Nanobody design against a HicB family antitoxin

The target was a type II toxin-antitoxin system HicB family antitoxin from the Terrabacteria group, possibly a single domain of it: MLTRDQYLKIPYVLVIESVPGPDGEWCRRASFPEVPGAVAEAESAIEAMDVAEERRVKIILDWLDAGIPVPVPRPPLES

The starting binder was a nanobody (VHH) of 121 residues: QVQLQESGGGLVQPGGSLRLSCAASGRTDSINSSSWFRQAPGKEREFVAVAFLGNGRTFYADSVQGRFTVSRDDAKNTVYLQMNSLKPEDTAVYYCAILGTDGYGSSRFYWGQGTQVTVSS

Backbone model:
């Protein structure tokens, strides 16, 4: 069983993409597909990543506090 | 704000089946996980099942694995719990819980009021 700190350090996939914004300007979208809801859009990629990271942390802690299993990208043990 | 309406509970004989439903209303947020918990009288609430949005993953408590199936109808914002091969130890109040994003981008848990499931002869 992982500690809360270890759950927050799981190396989830981060996806950065360009999406159309208002007036046809490009916006950046950052998301963690493995943590639904950890998504943000912003003018800069760094801003989108920062907000998505904050949302990822909140969601994982909410799952832990409720006793819901946190998705893990791969098994913790391999021979 | 999200409101949850649970249904489908009742009295059933051992070996029987029930299908619980949990309809979410309030279309301000995405639902990112939908889960079921249960609580028997005098016992702590325990996790039963969860369905995650996005990757479609589901997880079950060991005690219900292979007998219960959680599913979602995203168009209706409804989550279901199909309970087969019911046993007397499944008797409990079943609660729906969802994690949804509020209008400020923060996540929040919402809980239903529960539906009674009784498995008895």
């Amino acid at each position: 069983m992982l500690t809360r700190d270890q759950y927050l350090k799981i190396p989830y996939v981060l996806v950065i993409e360009s999406v159309p914004g208002p007036d046809g300007e490009w916006c950046r979208r950052a998301s963690f597909p493995e943590v639904p809801g950890a998504v943000a859009e912003a003018e800069s990629a760094i801003e989108a990543m920062d907000v998505a990271e904050e949302r990822r942390v909140k969601i994982i802690l909410d799952w832990l506090d409720a006793g819901i299993p946190v998705p893990v990208p791969r098994p913790p043990l391999e021979s | 704000q999200v409101q949850l309406q649970e249904s489908g509970g009742g009295l059933v004989q051992p070996g029987g089946s029930l299908r619980l439903s949990c309809a979410a209303s309030g279309r301000t947020d995405s639902i990112n996980s939908s889960s079921w918990f249960r609580q028997a009288p005098g016992k702590e609430r325990e996790f039963v099942a969860v369905a995650f949005l996005g990757n479609g993953r589901t997880f079950y408590a060991d005690s219900v694995q292979g007998r219960f199936t959680v599913s979602r109808d995203d168009a209706k914002n409804t989550v279901y719990l199909q309970m087969n091969s019911l046993k007397p130890e499944d008797t409990a109040v079943y609660y729906c819980a969802i994690l949804g994003t509020d209008g400020y981008g923060s996540s929040r848990f919402y809980w239903g009021q529960g539906t009674q499931v009784t498995v008895s002869s």

The site on the target comprised the helical residues R55, K58, I59, D62, W63 and A66, and the loop residues P36, G37, G67, I68, P69, P71, V72 and R74. Numbering runs sequentially along each chain and follows no antibody scheme. All structures and outcomes here were computed, and none was confirmed by experiment. Each step made one mutation in the baseline, the best design up to that point. The first baseline was the starting nanobody, which could not be placed on the target with confidence.

Step 1 was S107M, in CDR3, and it rendered the binder less potent in the prediction. A small hydroxyl side chain gave way to a long, flexible hydrophobic one. Neither version had a reliable placement on the target, so there were no contacts to explain the decline. The serine stayed.

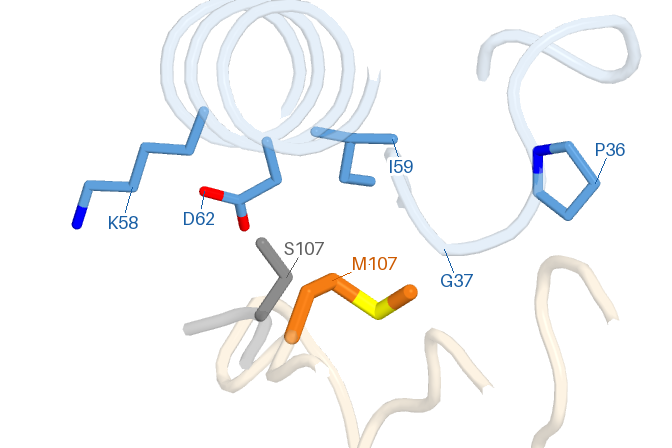
Binder mutation S107M with target P36, G37, K58, I59 and D62, showing the old side chain in gray, the new one in orange and the target's residues in blue. These views use one predicted model apiece and draw its polar contacts as dashes; a bond that most other predictions lack is treated as absent in the text.

Step 2 turned to CDR1 with S33M, which hurt predicted binding. Methionine offers more nonpolar surface than serine but needs more room and gives up the hydroxyl. The complex was uncertain both before and after, leaving the cause open, and the starting design remained the baseline.

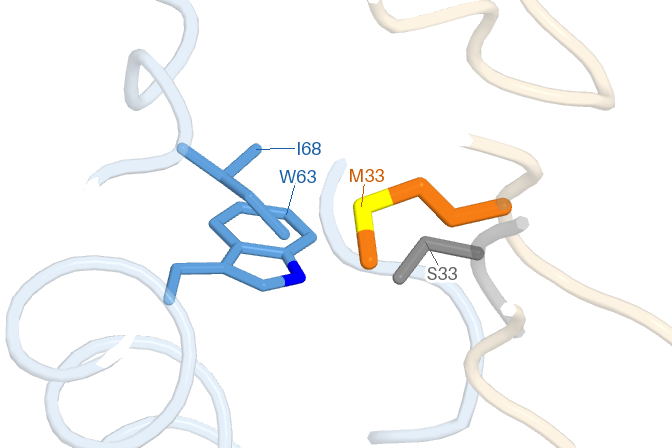
Binder mutation S33M with target W63 and I68.

In step 3, the CDR3 variant Y104S beat the baseline on predicted affinity. With the tyrosine replaced, the nanobody took up a credible pose, in which the backbone of S104 hydrogen-bonded to target R55. Since that bond did not use the serine side chain, the benefit may have come from removing a bulky ring and letting the loop settle. Y104S was carried forward.

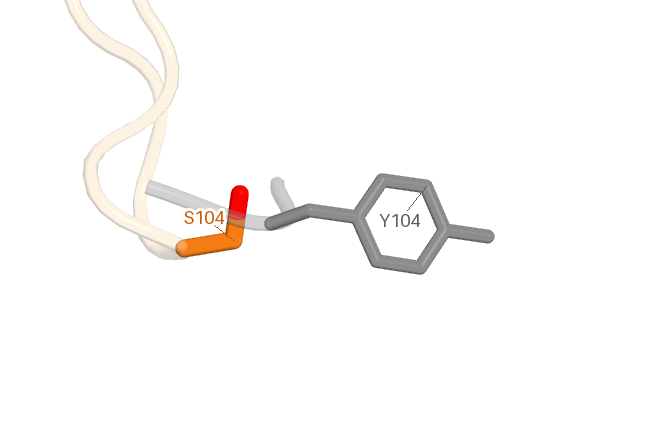
Binder mutation Y104S, with no target residue near enough to be drawn.

Step 4, S106D in CDR3, was expected to leave binding about unchanged. The serine had only grazed target K58. An aspartate might have paired with that lysine, but it made no lasting contact with the target. Elsewhere, binder F109 gained packing against target W63, without a clear net benefit. An opposite charge nearby was apparently not enough to make a salt bridge, and S106 was retained.

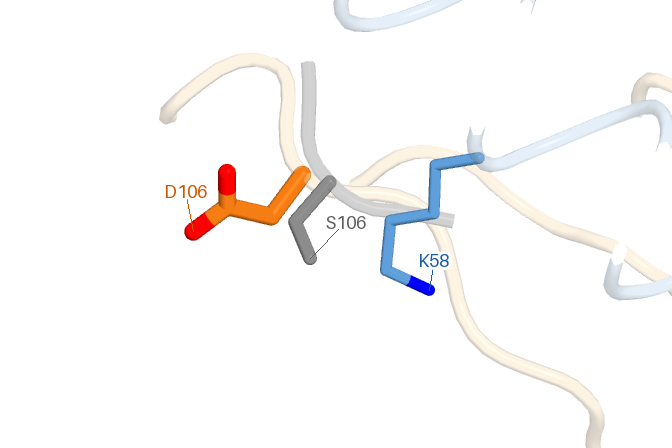
Binder mutation S106D with target K58.

Under V50L, the CDR2 mutation of step 5, predicted affinity fell sharply. The valine had packed against target I68, whereas the leucine variant had no dependable pose. Both residues are hydrophobic, which points to shape as the likely problem: leucine reaches farther and branches at a different carbon, and a snug contact with I68 may not have allowed that. The valine stayed.

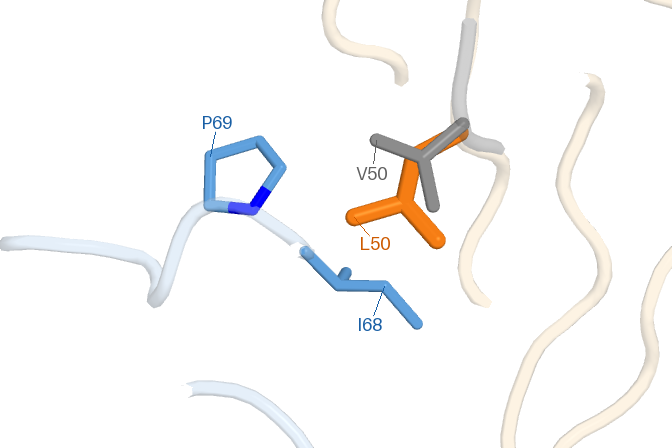
Binder mutation V50L with target I68 and P69.

With L99I in CDR3, step 6 gave a binder predicted to rank below the baseline. The leucine had rested against D62 and W63 on the target helix, and with isoleucine the placement became uncertain. The two are isomers, so moving the branch next to the backbone probably disturbed either the local fit or the conformation of the loop. The mutation was dropped.

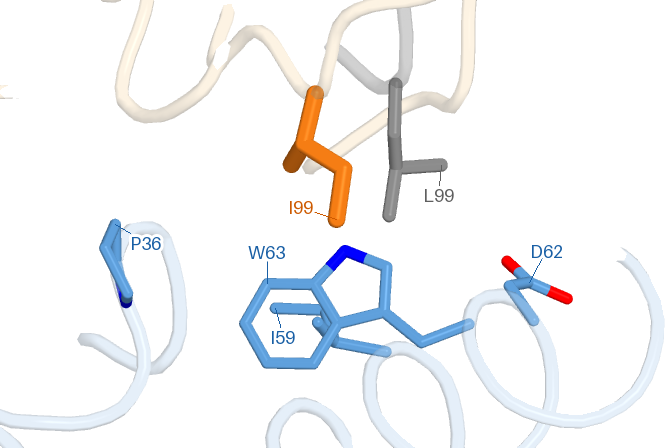
Binder mutation L99I with target P36, I59, D62 and W63.

In step 7, S33P rendered the binder much less potent in the model. In the baseline, this CDR1 serine both hydrogen-bonded to target W63 and packed against it. The proline variant lost its defined pose. Proline has neither a hydroxyl nor a backbone NH, and it restricts the backbone, so it may have removed the polar contact and distorted the loop at once. It was not kept.

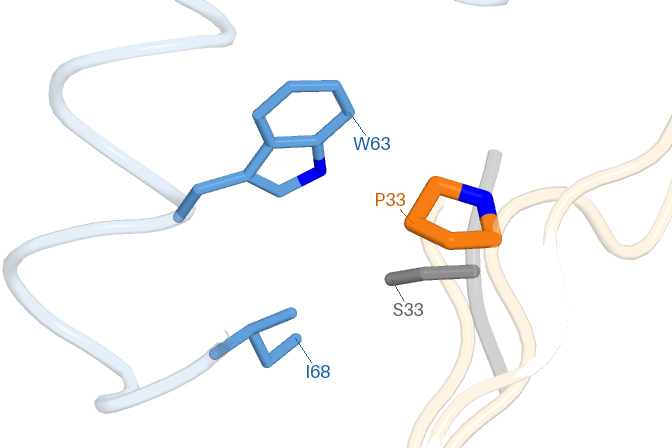
Binder mutation S33P with target W63 and I68.

Step 8 concerned S35D, at the end of CDR1, which was also predicted to hurt binding. The serine had sat at the edge of contact with target I68, and the aspartate variant could not be placed reliably. A plausible reading is that a carboxylate beside a hydrophobic side chain would shed water without finding a partner. The baseline kept S35.

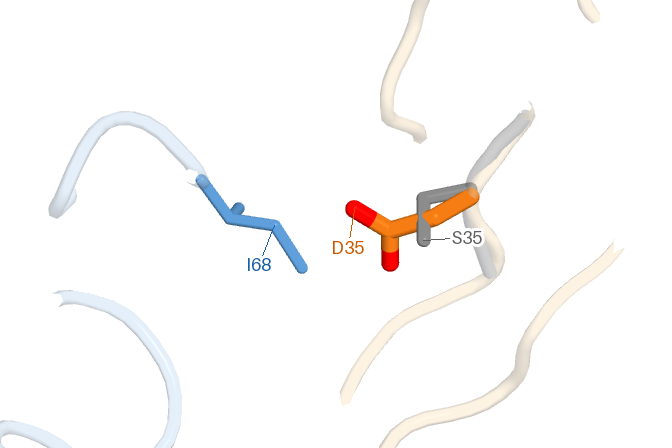
Binder mutation S35D with target I68, the variant laid onto the earlier design's pose.

In step 9, the S33G variant lost to the baseline on computed affinity. Glycine removed the side chain of a residue that had bonded to and packed on target W63, and no trustworthy pose remained. Because glycine adds no bulk, crowding alone could not account for the results at this position. Methionine, proline and glycine all lack the serine hydroxyl, which suggests that it mattered, though methionine was tested before there was a defined pose. S33 stayed.

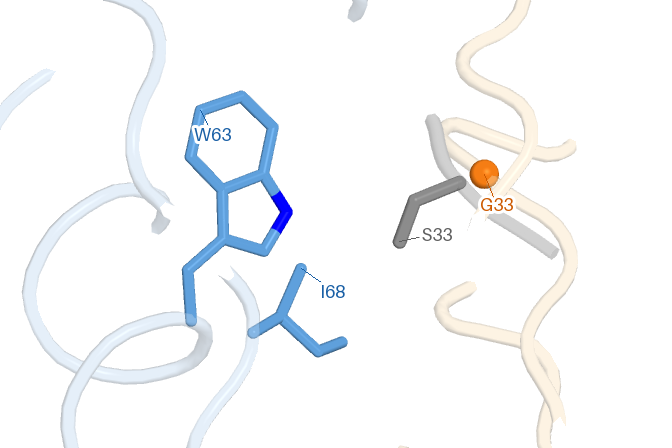
Binder mutation S33G with target W63 and I68.

The expectation for step 10, L99F, was much weaker binding. An aromatic ring might have extended the leucine's packing against target D62 and W63, but the model no longer settled on a pose. The rigid phenyl group may have been too large for the space, and it offered no good partner to the carboxylate of D62. The baseline was unchanged.

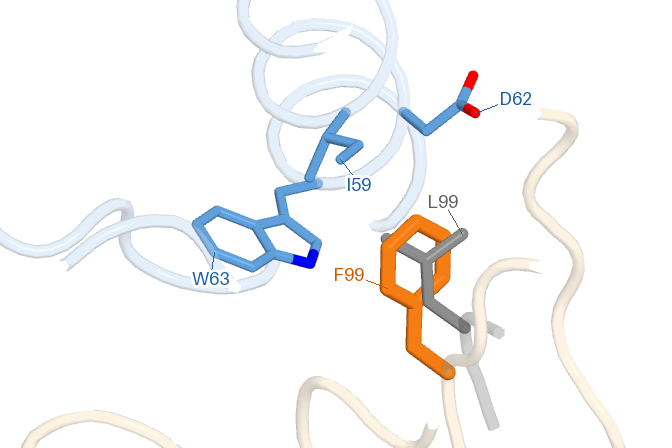
Binder mutation L99F with target I59, D62 and W63.

Under L53A, made in CDR2 at step 11, predicted affinity rose. The leucine had barely reached target P36, whereas the alanine packed against it. The smaller residue thus made the better contact, perhaps because a methyl group let the loop approach the proline ring more closely. L53A joined Y104S in the baseline.

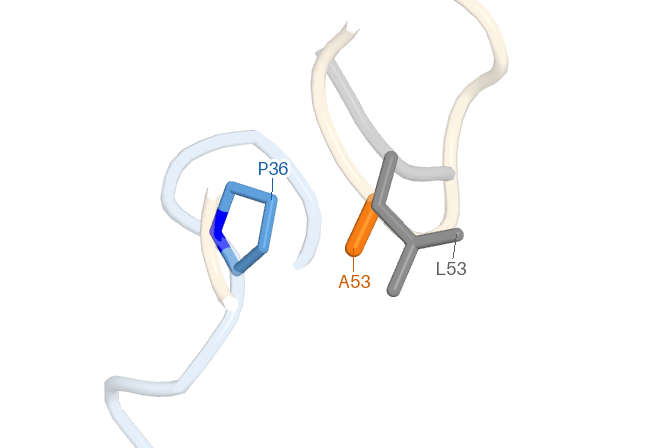
Binder mutation L53A with target P36.

With F52L, its neighbor in CDR2, the binder of step 12 was predicted to rank far below the baseline. The phenylalanine had spanned target W63, I68 and P71, while the leucine reached only W63. The damage spread: binder S33 lost both its hydrogen bond and its packing with W63, and binder R57 lost its packing on P71. A new hydrogen bond from binder N32 to W63 did not compensate. The broad ring appeared to bridge the target's helix and the following loop while holding nearby binder residues in place, and F52 was retained.

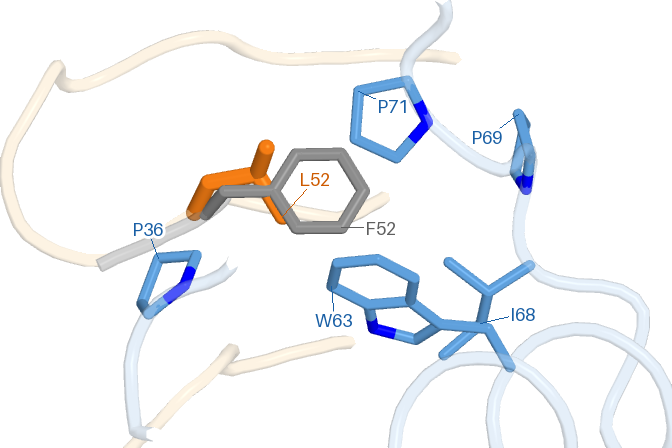
Binder mutation F52L with target P36, W63, I68, P69 and P71.

In step 13, L99W rendered the binder far less potent by prediction. The leucine's packing on target D62 and W63 gave way to an uncertain complex. Tryptophan can donate a hydrogen bond, but its double ring is larger even than that of phenylalanine and probably could not be accommodated. It was set aside.

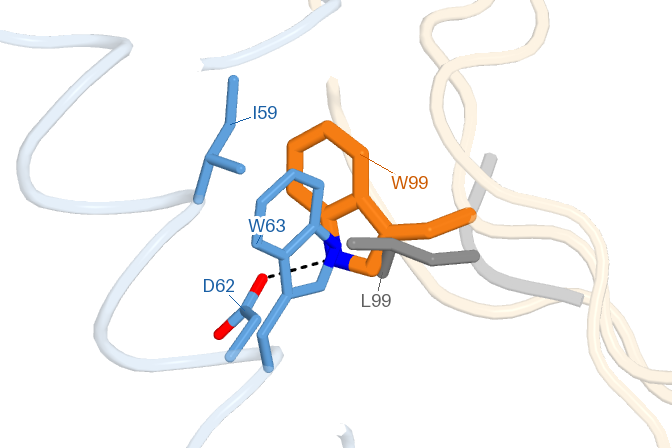
Binder mutation L99W with target I59, D62 and W63.

Step 14 brought L99H, which helped predicted binding greatly. Where leucine had packed on target D62 and W63, histidine packed on I59 and D62 and hydrogen-bonded to D62. The gain came despite the loss of hydrogen bonds from binder N32 to the backbone of target P36 and from binder S107 to D62, and despite binder R57 coming close to the like-charged target R74. Taken with isoleucine, phenylalanine and tryptophan, this suggested that the position favored a compact side chain, unbranched next to the backbone, that could also donate a hydrogen bond to the aspartate. L99H entered the baseline.

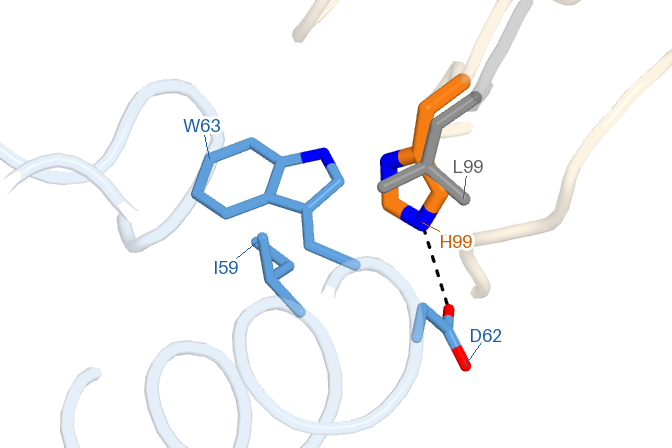
Binder mutation L99H with target I59, D62 and W63.

In step 15, the S35R variant lost heavily to the baseline on predicted affinity. The serine had made only glancing contact with target I68, yet with arginine the pose could no longer be trusted. Both charges had now fared poorly here, the bulkier one more so, which suggests a confined spot suited to a small neutral residue. S35 stayed.

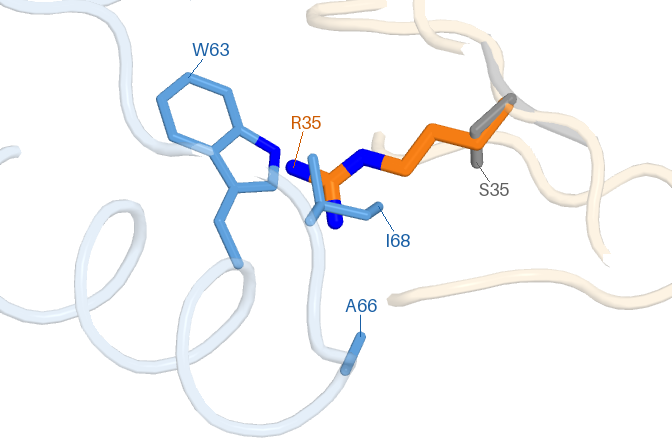
Binder mutation S35R with target W63, A66 and I68, the variant laid onto the earlier design's pose.

Step 16, F109L in CDR3, was expected to leave binding essentially as it was. The phenylalanine had packed on target D62, W63, A66 and I68, and the leucine kept only I68. Binder F47 also lost its contact with I68, while binder H99 gained packing on W63. That gain may have offset some of the loss, but the contacts did not fully explain the tie. F109 was retained.

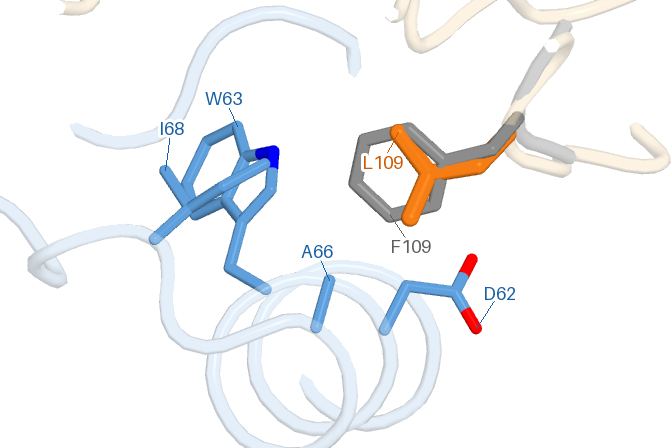
Binder mutation F109L with target D62, W63, A66 and I68.

The best design overall was Y104S/L53A/L99H, which had a confidently modelled interface and was predicted to bind far better than the start: QVQLQESGGGLVQPGGSLRLSCAASGRTDSINSSSWFRQAPGKEREFVAVAFAGNGRTFYADSVQGRFTVSRDDAKNTVYLQMNSLKPEDTAVYYCAIHGTDGSGSSRFYWGQGTQVTVSS

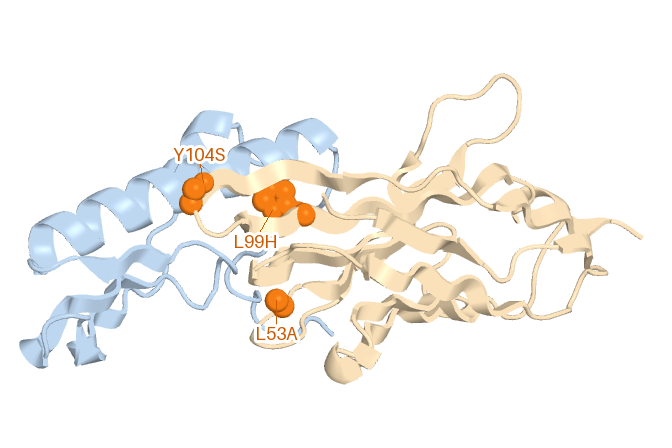
The whole final complex, with the target in pale blue, the binder in pale orange and the side chains that differ from the start as orange spheres.

The predictions favored a binder that covered the target's hydrophobic patch at W63, A66, I68, P69 and P71 with well-fitted nonpolar side chains. On the binder, F52 bridged W63, I68 and P71, and V50 fitted against I68. Framework F37 packed on A66 and I68, framework F47 on I68 and P69, and CDR2 F59 on P69, though none of these three was varied. Binder position 52 appeared to need its ring and position 50 its short branched side chain, whereas position 109 tolerated leucine.

Around that patch, the predictions favored compact residues and well-placed hydrogen bonds: binder histidine at 99 for target D62, serine at 33 for W63, alanine at 53 against P36, and serine in place of tyrosine at 104. Binder S107 made a backbone hydrogen bond to target K58, and binder R57 bonded to the backbone of V72, with its closeness to target R74 remaining an untested liability. The changes to avoid, by these predictions, were leucine at binder position 50 or 52, either charge at 35, loss of the serine at 33, and isoleucine or a large aromatic ring at 99.